# Fitting a helical minibinder to a tail assembly chaperone

Binding a helical surface where greasy and polar side chains lie side by side poses a chemical problem. Covering nonpolar atoms releases water, but covering a polar group costs energy unless it finds a new hydrogen-bond partner. The target here, a tail assembly chaperone protein, presented just such a mixture.

Target sequence: MTKNLTLPSGKTATIRDGKGKDLLQAQIKAKNSEEIPYALIAELCEIEGQNLVYEDILEMDLSDVIALQAEISGKFPQSLTAKA

The starting design was an 85-residue minibinder that met the target with its helices 1 and 3.

Starting sequence: SGEERAFKAFVRFVLRNLEGTVPLFEKAISKSKSPEVKVEGTEIVEKLKATKAAIEATDDPDETVRLIEEAARLIQAFADLYIAN

Predicted structure:
Amino acid sequence: MTKNLTLPSGKTATIRDGKGKDLLQAQIKAKNSEEIPYALIAELCEIEGQNLVYEDILEMDLSDVIALQAEISGKFPQSLTAKA
Amino acid sequence: SGEERAFKAFVRFVLRNLEGTVPLFEKAISKSKSPEVKVEGTEIVEKLKATKAAIEATDDPDETVRLIEEAARLIQAFADLYIAN
Repeated sequence: MTKNLTLPSGKTATIRDGKGKDLLQAQIKAKNSEEIPYALIAELCEIEGQNLVYEDILEMDLSDVIALQAEISGKFPQSLTAKA
Repeated sequence: SGEERAFKAFVRFVLRNLEGTVPLFEKAISKSKSPEVKVEGTEIVEKLKATKAAIEATDDPDETVRLIEEAARLIQAFADLYIAN
């Protein structure tokens, strides 16, 4: 399942649901905890139809990064309460 | 159990994400010229740090879930504040 949203800059983003493997990949790619929000965006999002690496995300408008991070983090409680 | 290990692994991931989120928000506060972002944003970040510490301190899974819900709410509140200003 994917979600489309318009970022504060006006760019279009799509966000897919994260799985455990996506979270693991973000942790592997991040050099430290500060990079994890950027690595998650890179794993779960397309910006203007493009898959970006976390280095590209570092160059994005900060308001766009924060909007994406909030969308992704908002799904974490549901992941804990959804049982198999 | 596998469910218990999966829960604990996910909680560790959430804590690492919070470790990264705090500096991201602090950077946003430092770059903003908005007094609202600087005052209210700082208050949200302090609450987020306290929530993170509470998650680290609890062994109760129900309390852990509640605290992660609170962290998500705080993150959204910061985003709303920052984007509006």

All structures and binding effects described here came from calculation, not experiment. Each step introduced mutations into the binder and compared the result with the best design so far.

## Around target Gln69 and Phe76

Step 1 was Leu24Gln/Ile83Trp. In helix 1, Leu24 had rested against target Val65, Ile66 and Gln69, while Ile83 in helix 3 touched target Pro8 and Ala67. The pair was computed to be about neutral and was dropped. Gln24 hydrogen-bonded to target Gln69 and met Tyr38 and Ile66, and Trp83 lay against target Leu7 and Pro8. Binder Asn17 lost its hydrogen bond to target Ser73, so gains and losses may have cancelled.

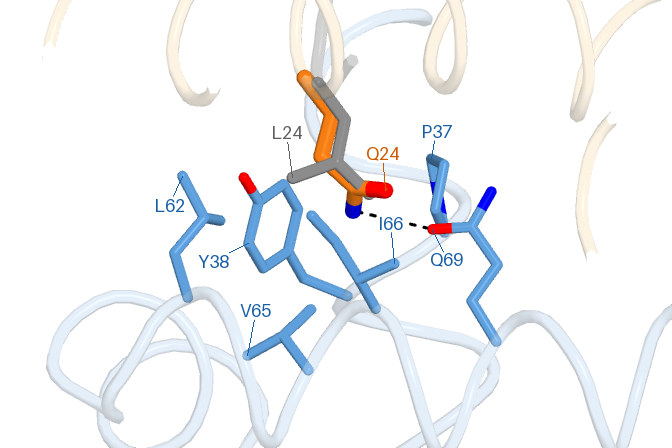
Leu24Gln near target Tyr38, Val65, Ile66 and Gln69, with the old side chain gray, the new one orange and target residues blue. The close-ups each come from a single predicted structure, whose polar contacts are dashed; the description keeps to bonds found in a majority of the models.

Step 2, Asn17Tyr, changed that helix 1 asparagine, which touched target Phe76 besides bonding to Ser73. The mutation was predicted to improve binding and was carried forward. Tyr17 reached across target Ile36, Pro37, Leu40, Gln69, Ser73 and Phe76. Its ring probably filled a largely nonpolar space between target helices that asparagine was too small to occupy.

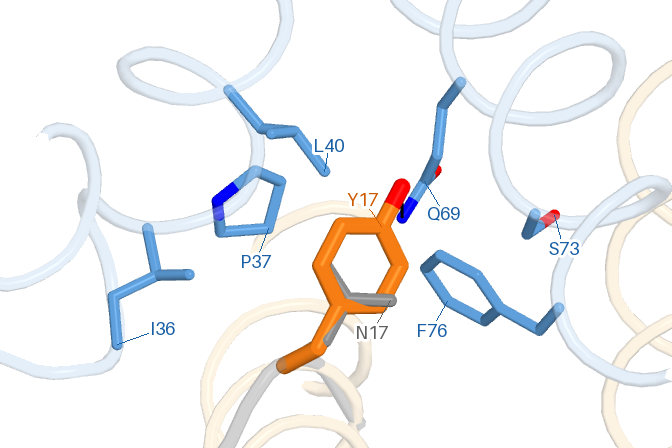
Asn17Tyr among target Ile36, Pro37, Leu40, Gln69, Ser73 and Phe76.

Step 3 made Val65Trp/Ala72Tyr in helix 3, where Val65 had touched target Leu80 and Ala72 target Pro77. The modelled interface deteriorated, and the pair was discarded. Trp65 met target Pro77 and Thr81, and Tyr72 met Ser73 and Pro77. However, binder Phe7 lost target Leu80, and binder Phe10 lost Phe76 and Ser79. The added bulk may have disturbed the existing fit, though neither ring was tested alone.

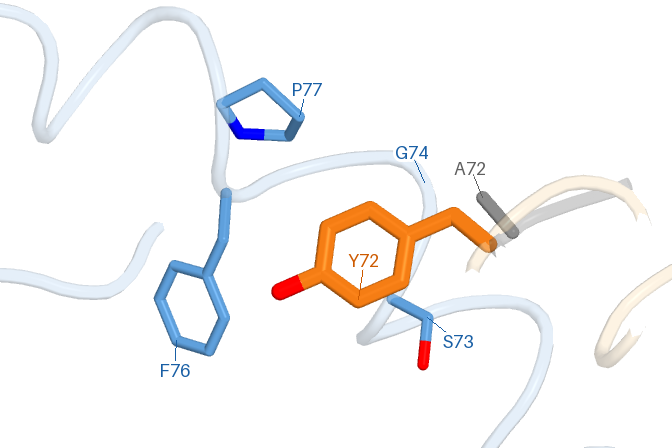
Ala72Tyr beside target Ser73, Gly74, Phe76 and Pro77.

In step 4, Ile75Val shortened a helix 3 side chain that lay against target Gln69 and Ala70. The result was inferior by the score, so isoleucine stayed. Val75 kept the same partners, and the contacts did not clearly explain the loss. Perhaps isoleucine's extra carbon simply filled the space more snugly.

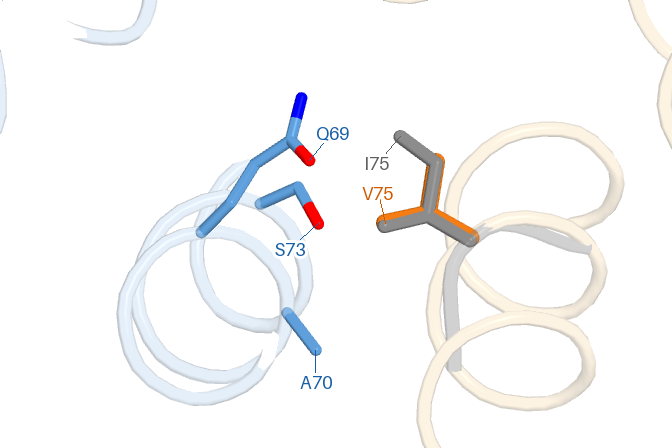
Ile75Val beside target Gln69, Ala70 and Ser73.

Step 5, Tyr17Thr, replaced the ring that spanned the target from Ile36 and Leu40 to Phe76. This was a predicted loss, and tyrosine was retained. Thr17 reached only target Ile36 and Phe76, and binder Arg16 lost a hydrogen bond to target Gln27. Like asparagine, threonine appeared too short for the space.

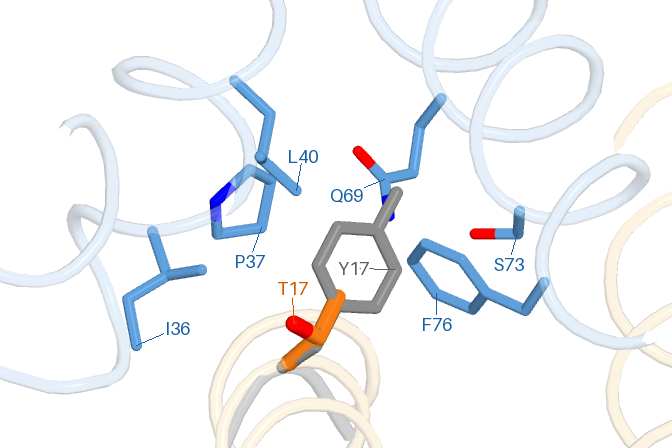
Tyr17Thr among target Ile36, Pro37, Leu40, Gln69, Ser73 and Phe76.

## The Leu62 to Ile66 patch and the neighbouring groove

Step 6 combined Thr21Ile/Tyr82Leu. Thr21 in helix 1 had hydrogen-bonded to target Gln69, and Tyr82 in helix 3 had covered target Leu62, Ser63 and Ile66. The combination was computed to be favorable and became the best design so far. Ile21 nestled against target Pro37 and Gln69, Leu82 kept Ser63 and Ile66, and binder Tyr17 gained a hydrogen bond to the backbone of target Gln69. Nonpolar cover for the proline was a plausible benefit, but the two mutations could not be credited separately.

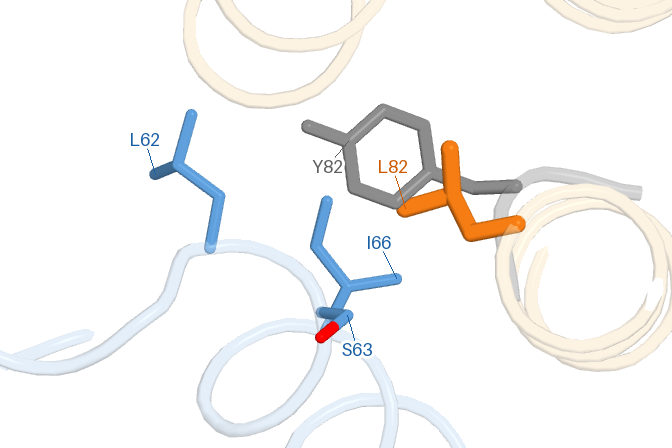
Tyr82Leu beside target Leu62, Ser63 and Ile66.

Step 7, Leu82Ile, moved the branch point of the side chain touching target Ser63 and Ile66. Predicted binding hardly changed, and leucine remained. Ile82 touched only Ser63, which suggested that reaching Ile66 from this position mattered little.

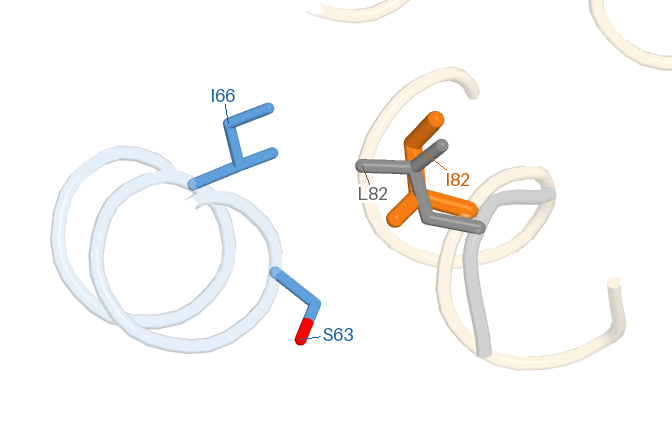
Leu82Ile beside target Ser63 and Ile66.

Step 8 tried Tyr17Trp/Leu24Val. Tyr17 was then filling its groove and hydrogen-bonding to target Gln69, while Leu24 touched target Val65 and Ile66. Together the mutations were predicted to impair binding, and neither was kept. Trp17 reached target Ile72 and bonded to Ser73, but gave up Ile36 and the bonds to Gln69. Val24 traded target Val65 for Tyr38. The larger ring may have fitted less well, although the smaller valine could also have been responsible.

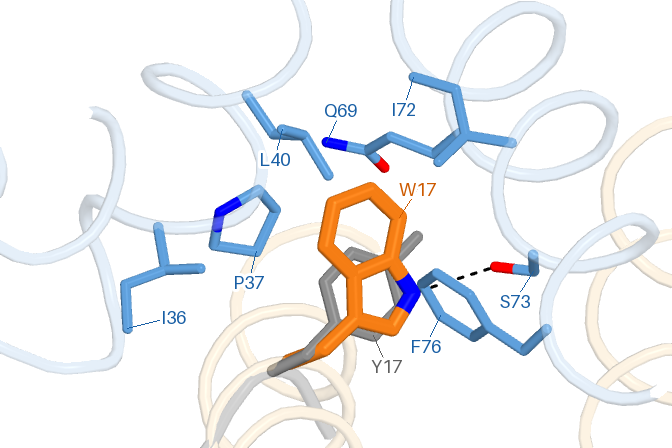
Tyr17Trp among target Ile36, Pro37, Leu40, Gln69, Ile72, Ser73 and Phe76.

Step 9 was Lys27Tyr, at a helix 1 position leaning on target Leu62. The variant was level by the score and was set aside. Tyr27 found only the same leucine. A lysine's carbon chain already offers some nonpolar surface, so the ring probably added little.

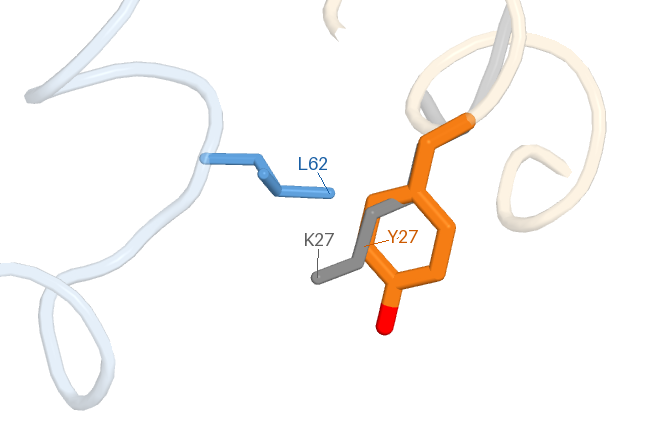
Lys27Tyr beside target Leu62.

## Beside target Pro37 and Ser33

Step 10, Ile21Gln, put an amide where isoleucine had touched target Pro37 and Gln69. A large predicted loss followed, and isoleucine stayed. Gln21 hydrogen-bonded to target Gln69 but left Pro37. Nearby, binder Tyr17 lost a hydrogen bond to Gln69 and its contacts with Ile36 and Ser73. The new bond evidently did not repay the lost packing, and the amide may have competed with the tyrosine for Gln69.

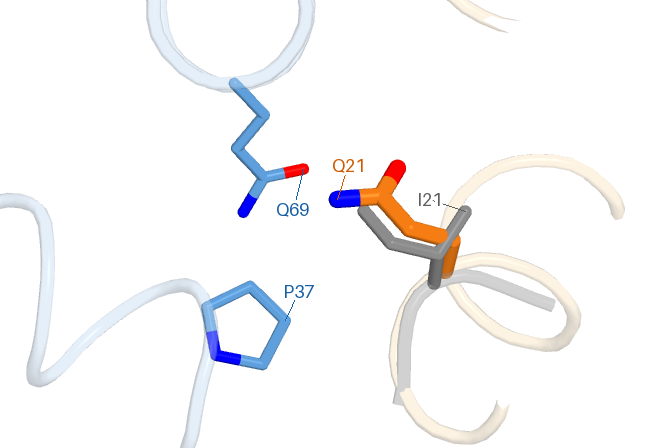
Ile21Gln beside target Pro37 and Gln69.

In step 11, Glu19Val removed a helix 1 carboxylate that touched and hydrogen-bonded to target Ser33. The modelled interface was about as good as before, and the mutation was not adopted. Val19 still touched the serine. The hydrogen bond was probably worth little, as is common where water can supply an equivalent partner.

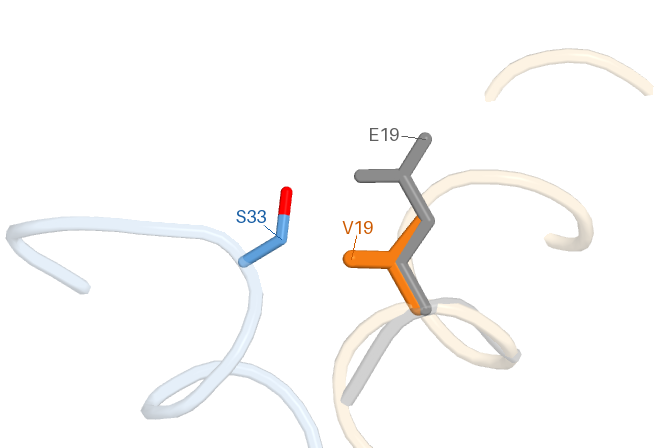
Glu19Val beside target Ser33.

Step 12 paired Glu19Leu/Ile21Leu, changing both the glutamate bonded to target Ser33 and the isoleucine against target Pro37 and Gln69. There was no clear predicted gain or loss, so the best design so far stood. Leu19 touched Ser33, and Leu21 kept both of isoleucine's partners. Set beside the glutamine result, this suggested that nonpolar character mattered more at position 21 than exact branching.

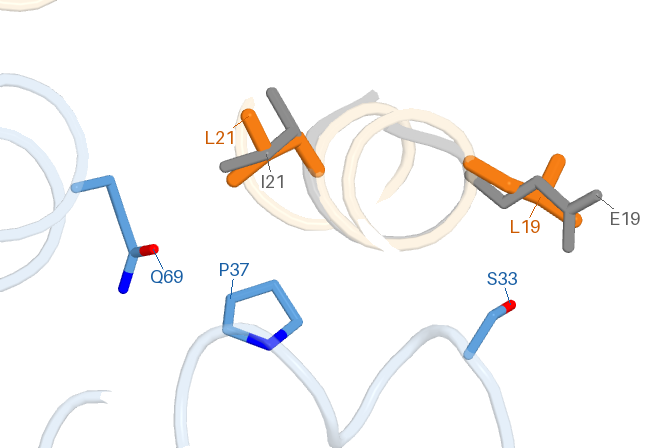
Glu19Leu and Ile21Leu with target Ser33, Pro37 and Gln69.

## Along the target from Ser73 to Lys83

Step 13 introduced Phe10Met/Ile75Lys. Phe10 in helix 1 had sat among target Leu23, Phe76, Ser79 and Leu80, and Ile75 against target Gln69 and Ala70. The pair was computed to be strongly unfavorable and was discarded. Met10 held only Leu23 and Leu80, while Lys75 left its predecessor's partners and hydrogen-bonded to target Ser73. Losing aromatic packing and bringing a charge into the interface were both plausible costs, and this step could not separate them.

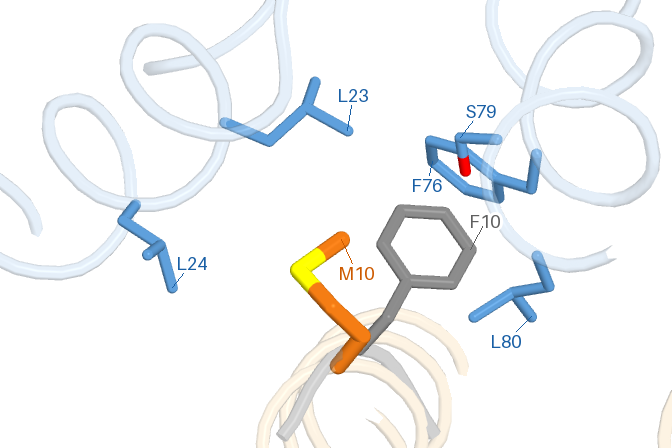
Phe10Met among target Leu23, Leu24, Phe76, Ser79 and Leu80.

Step 14 was Phe7Arg/Ile68Met. Phe7 in helix 1 had touched target Leu80, and Ile68 in helix 3 had touched both Pro77 and Leu80. Predicted binding stayed about the same, and the pair was not carried forward. Arg7 only grazed Leu80, whereas Met68 kept the old contacts and added target Phe76. Either both changes were mild, or the flexible methionine made up for the missing ring.

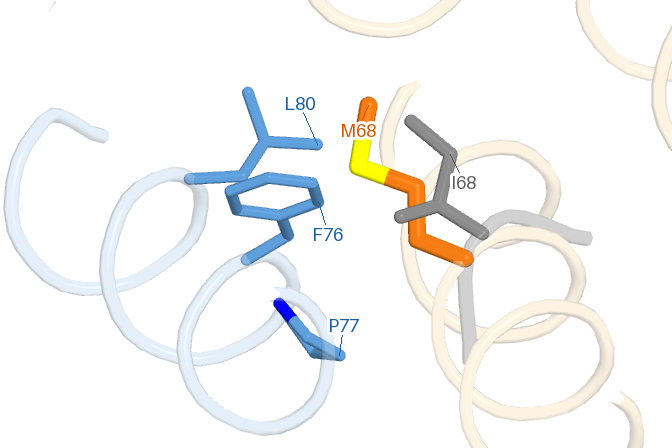
Ile68Met beside target Phe76, Pro77 and Leu80.

Step 15, Glu3Tyr, replaced a glutamate near the start of helix 1 that formed a salt bridge with target Lys83. The change was computed to be roughly neutral, and glutamate was kept. Tyr3 instead hydrogen-bonded to the backbone of target Leu80. One polar contact at the edge seemed to serve about as well as another.

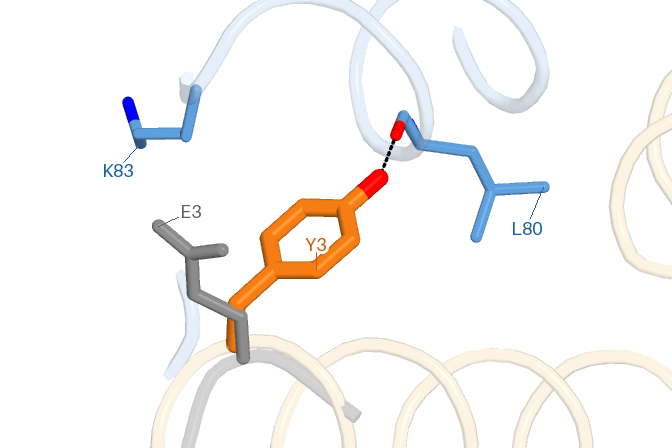
Glu3Tyr near target Leu80 and Lys83.

Step 16 made Phe10Tyr/Tyr17Arg, altering the ring among target Leu23, Phe76, Ser79 and Leu80 and the ring in the groove beside target Gln69. The variant was inferior by the score and was dropped. Tyr10 lost Ser79. Arg17 hydrogen-bonded to target Gln69 and Ser73 and touched Ile36 and Leu40, but no longer covered Pro37 or Phe76. Polar bonds may have been a poor substitute for a ring there, though the hydroxyl added at position 10 could have contributed.

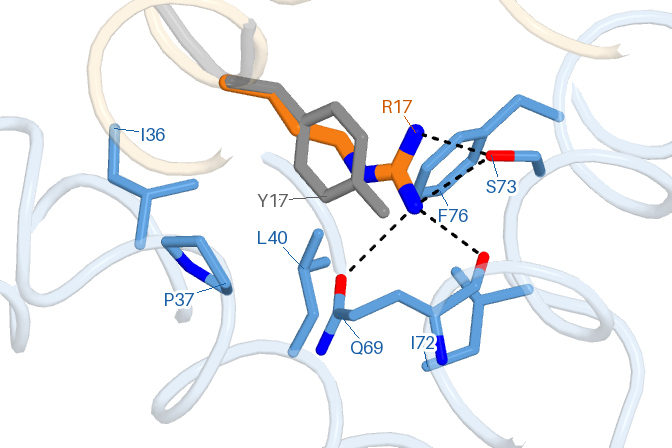
Tyr17Arg among target Ile36, Pro37, Leu40, Gln69, Ile72, Ser73 and Phe76.

Step 17 tried Gly20Ala/Ile68Tyr. Gly20 in helix 1 had only brushed target Ser33, Glu34 and Pro37, while Ile68 lay on target Pro77 and Leu80. The modelled interface deteriorated sharply, and both mutations were discarded. Ala20 pressed against Glu34 and Pro37. Tyr68 left Leu80, touched target Ser73, Phe76 and Pro77, and bonded to the Ser73 backbone. Binder Phe10 lost target Leu23 and Ser79, and binder Val14 lost Phe76. Extra bulk at either position may have pushed helix 1 out of place.

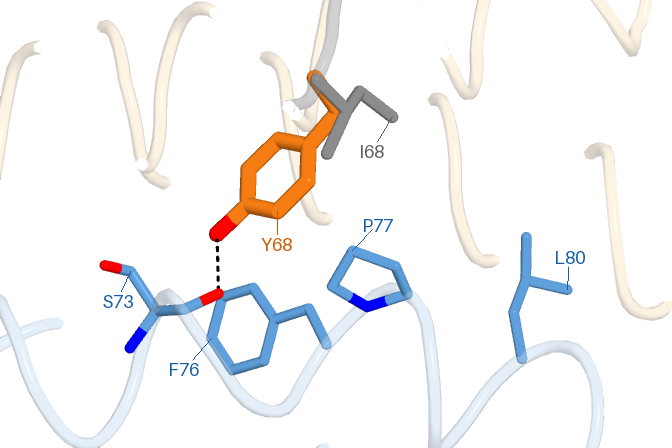
Ile68Tyr beside target Ser73, Phe76, Pro77 and Leu80.

## The whole interface

The best design overall was the one from step 6, carrying Asn17Tyr/Thr21Ile/Tyr82Leu. It was far superior to the start by the score, and its interface was predicted with confidence.

Final sequence: SGEERAFKAFVRFVLRYLEGIVPLFEKAISKSKSPEVKVEGTEIVEKLKATKAAIEATDDPDETVRLIEEAARLIQAFADLLIAN

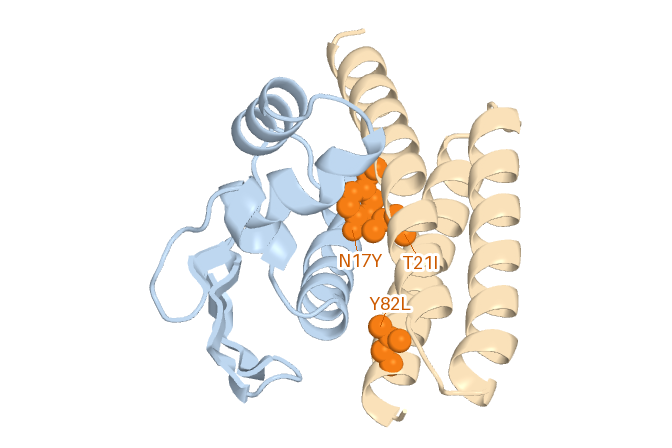
The final complex, with the target pale blue, the binder pale orange and the side chains that differ from the start as orange spheres.

The predictions favored a closely fitted nonpolar core. At binder position 17 they preferred tyrosine, with its ring among target Ile36, Pro37, Leu40 and Phe76 and its hydroxyl available to Gln69. Position 21 called for an aliphatic side chain, isoleucine or leucine, against target Pro37, and position 75 for isoleucine over valine against Gln69 and Ala70. Binder Phe10 and Phe13 covered the target's Leu23 and Phe76 region, although neither was changed alone. Isoleucine or methionine suited position 68 beside target Pro77 and Leu80, and leucine or isoleucine suited position 82 beside Ser63. Binder positions 3, 19 and 27 tolerated substitution without any predicted gain.

The predictions argued against small side chains at position 17 and glutamine at position 21. With less certainty, because the mutations came in pairs, they also disfavored charge at positions 17 and 75, tryptophan at 17, replacing Phe10, enlarging Gly20, and large rings at 65, 68 and 72. Above all, they favored keeping the core's packing over trading it for an extra hydrogen bond.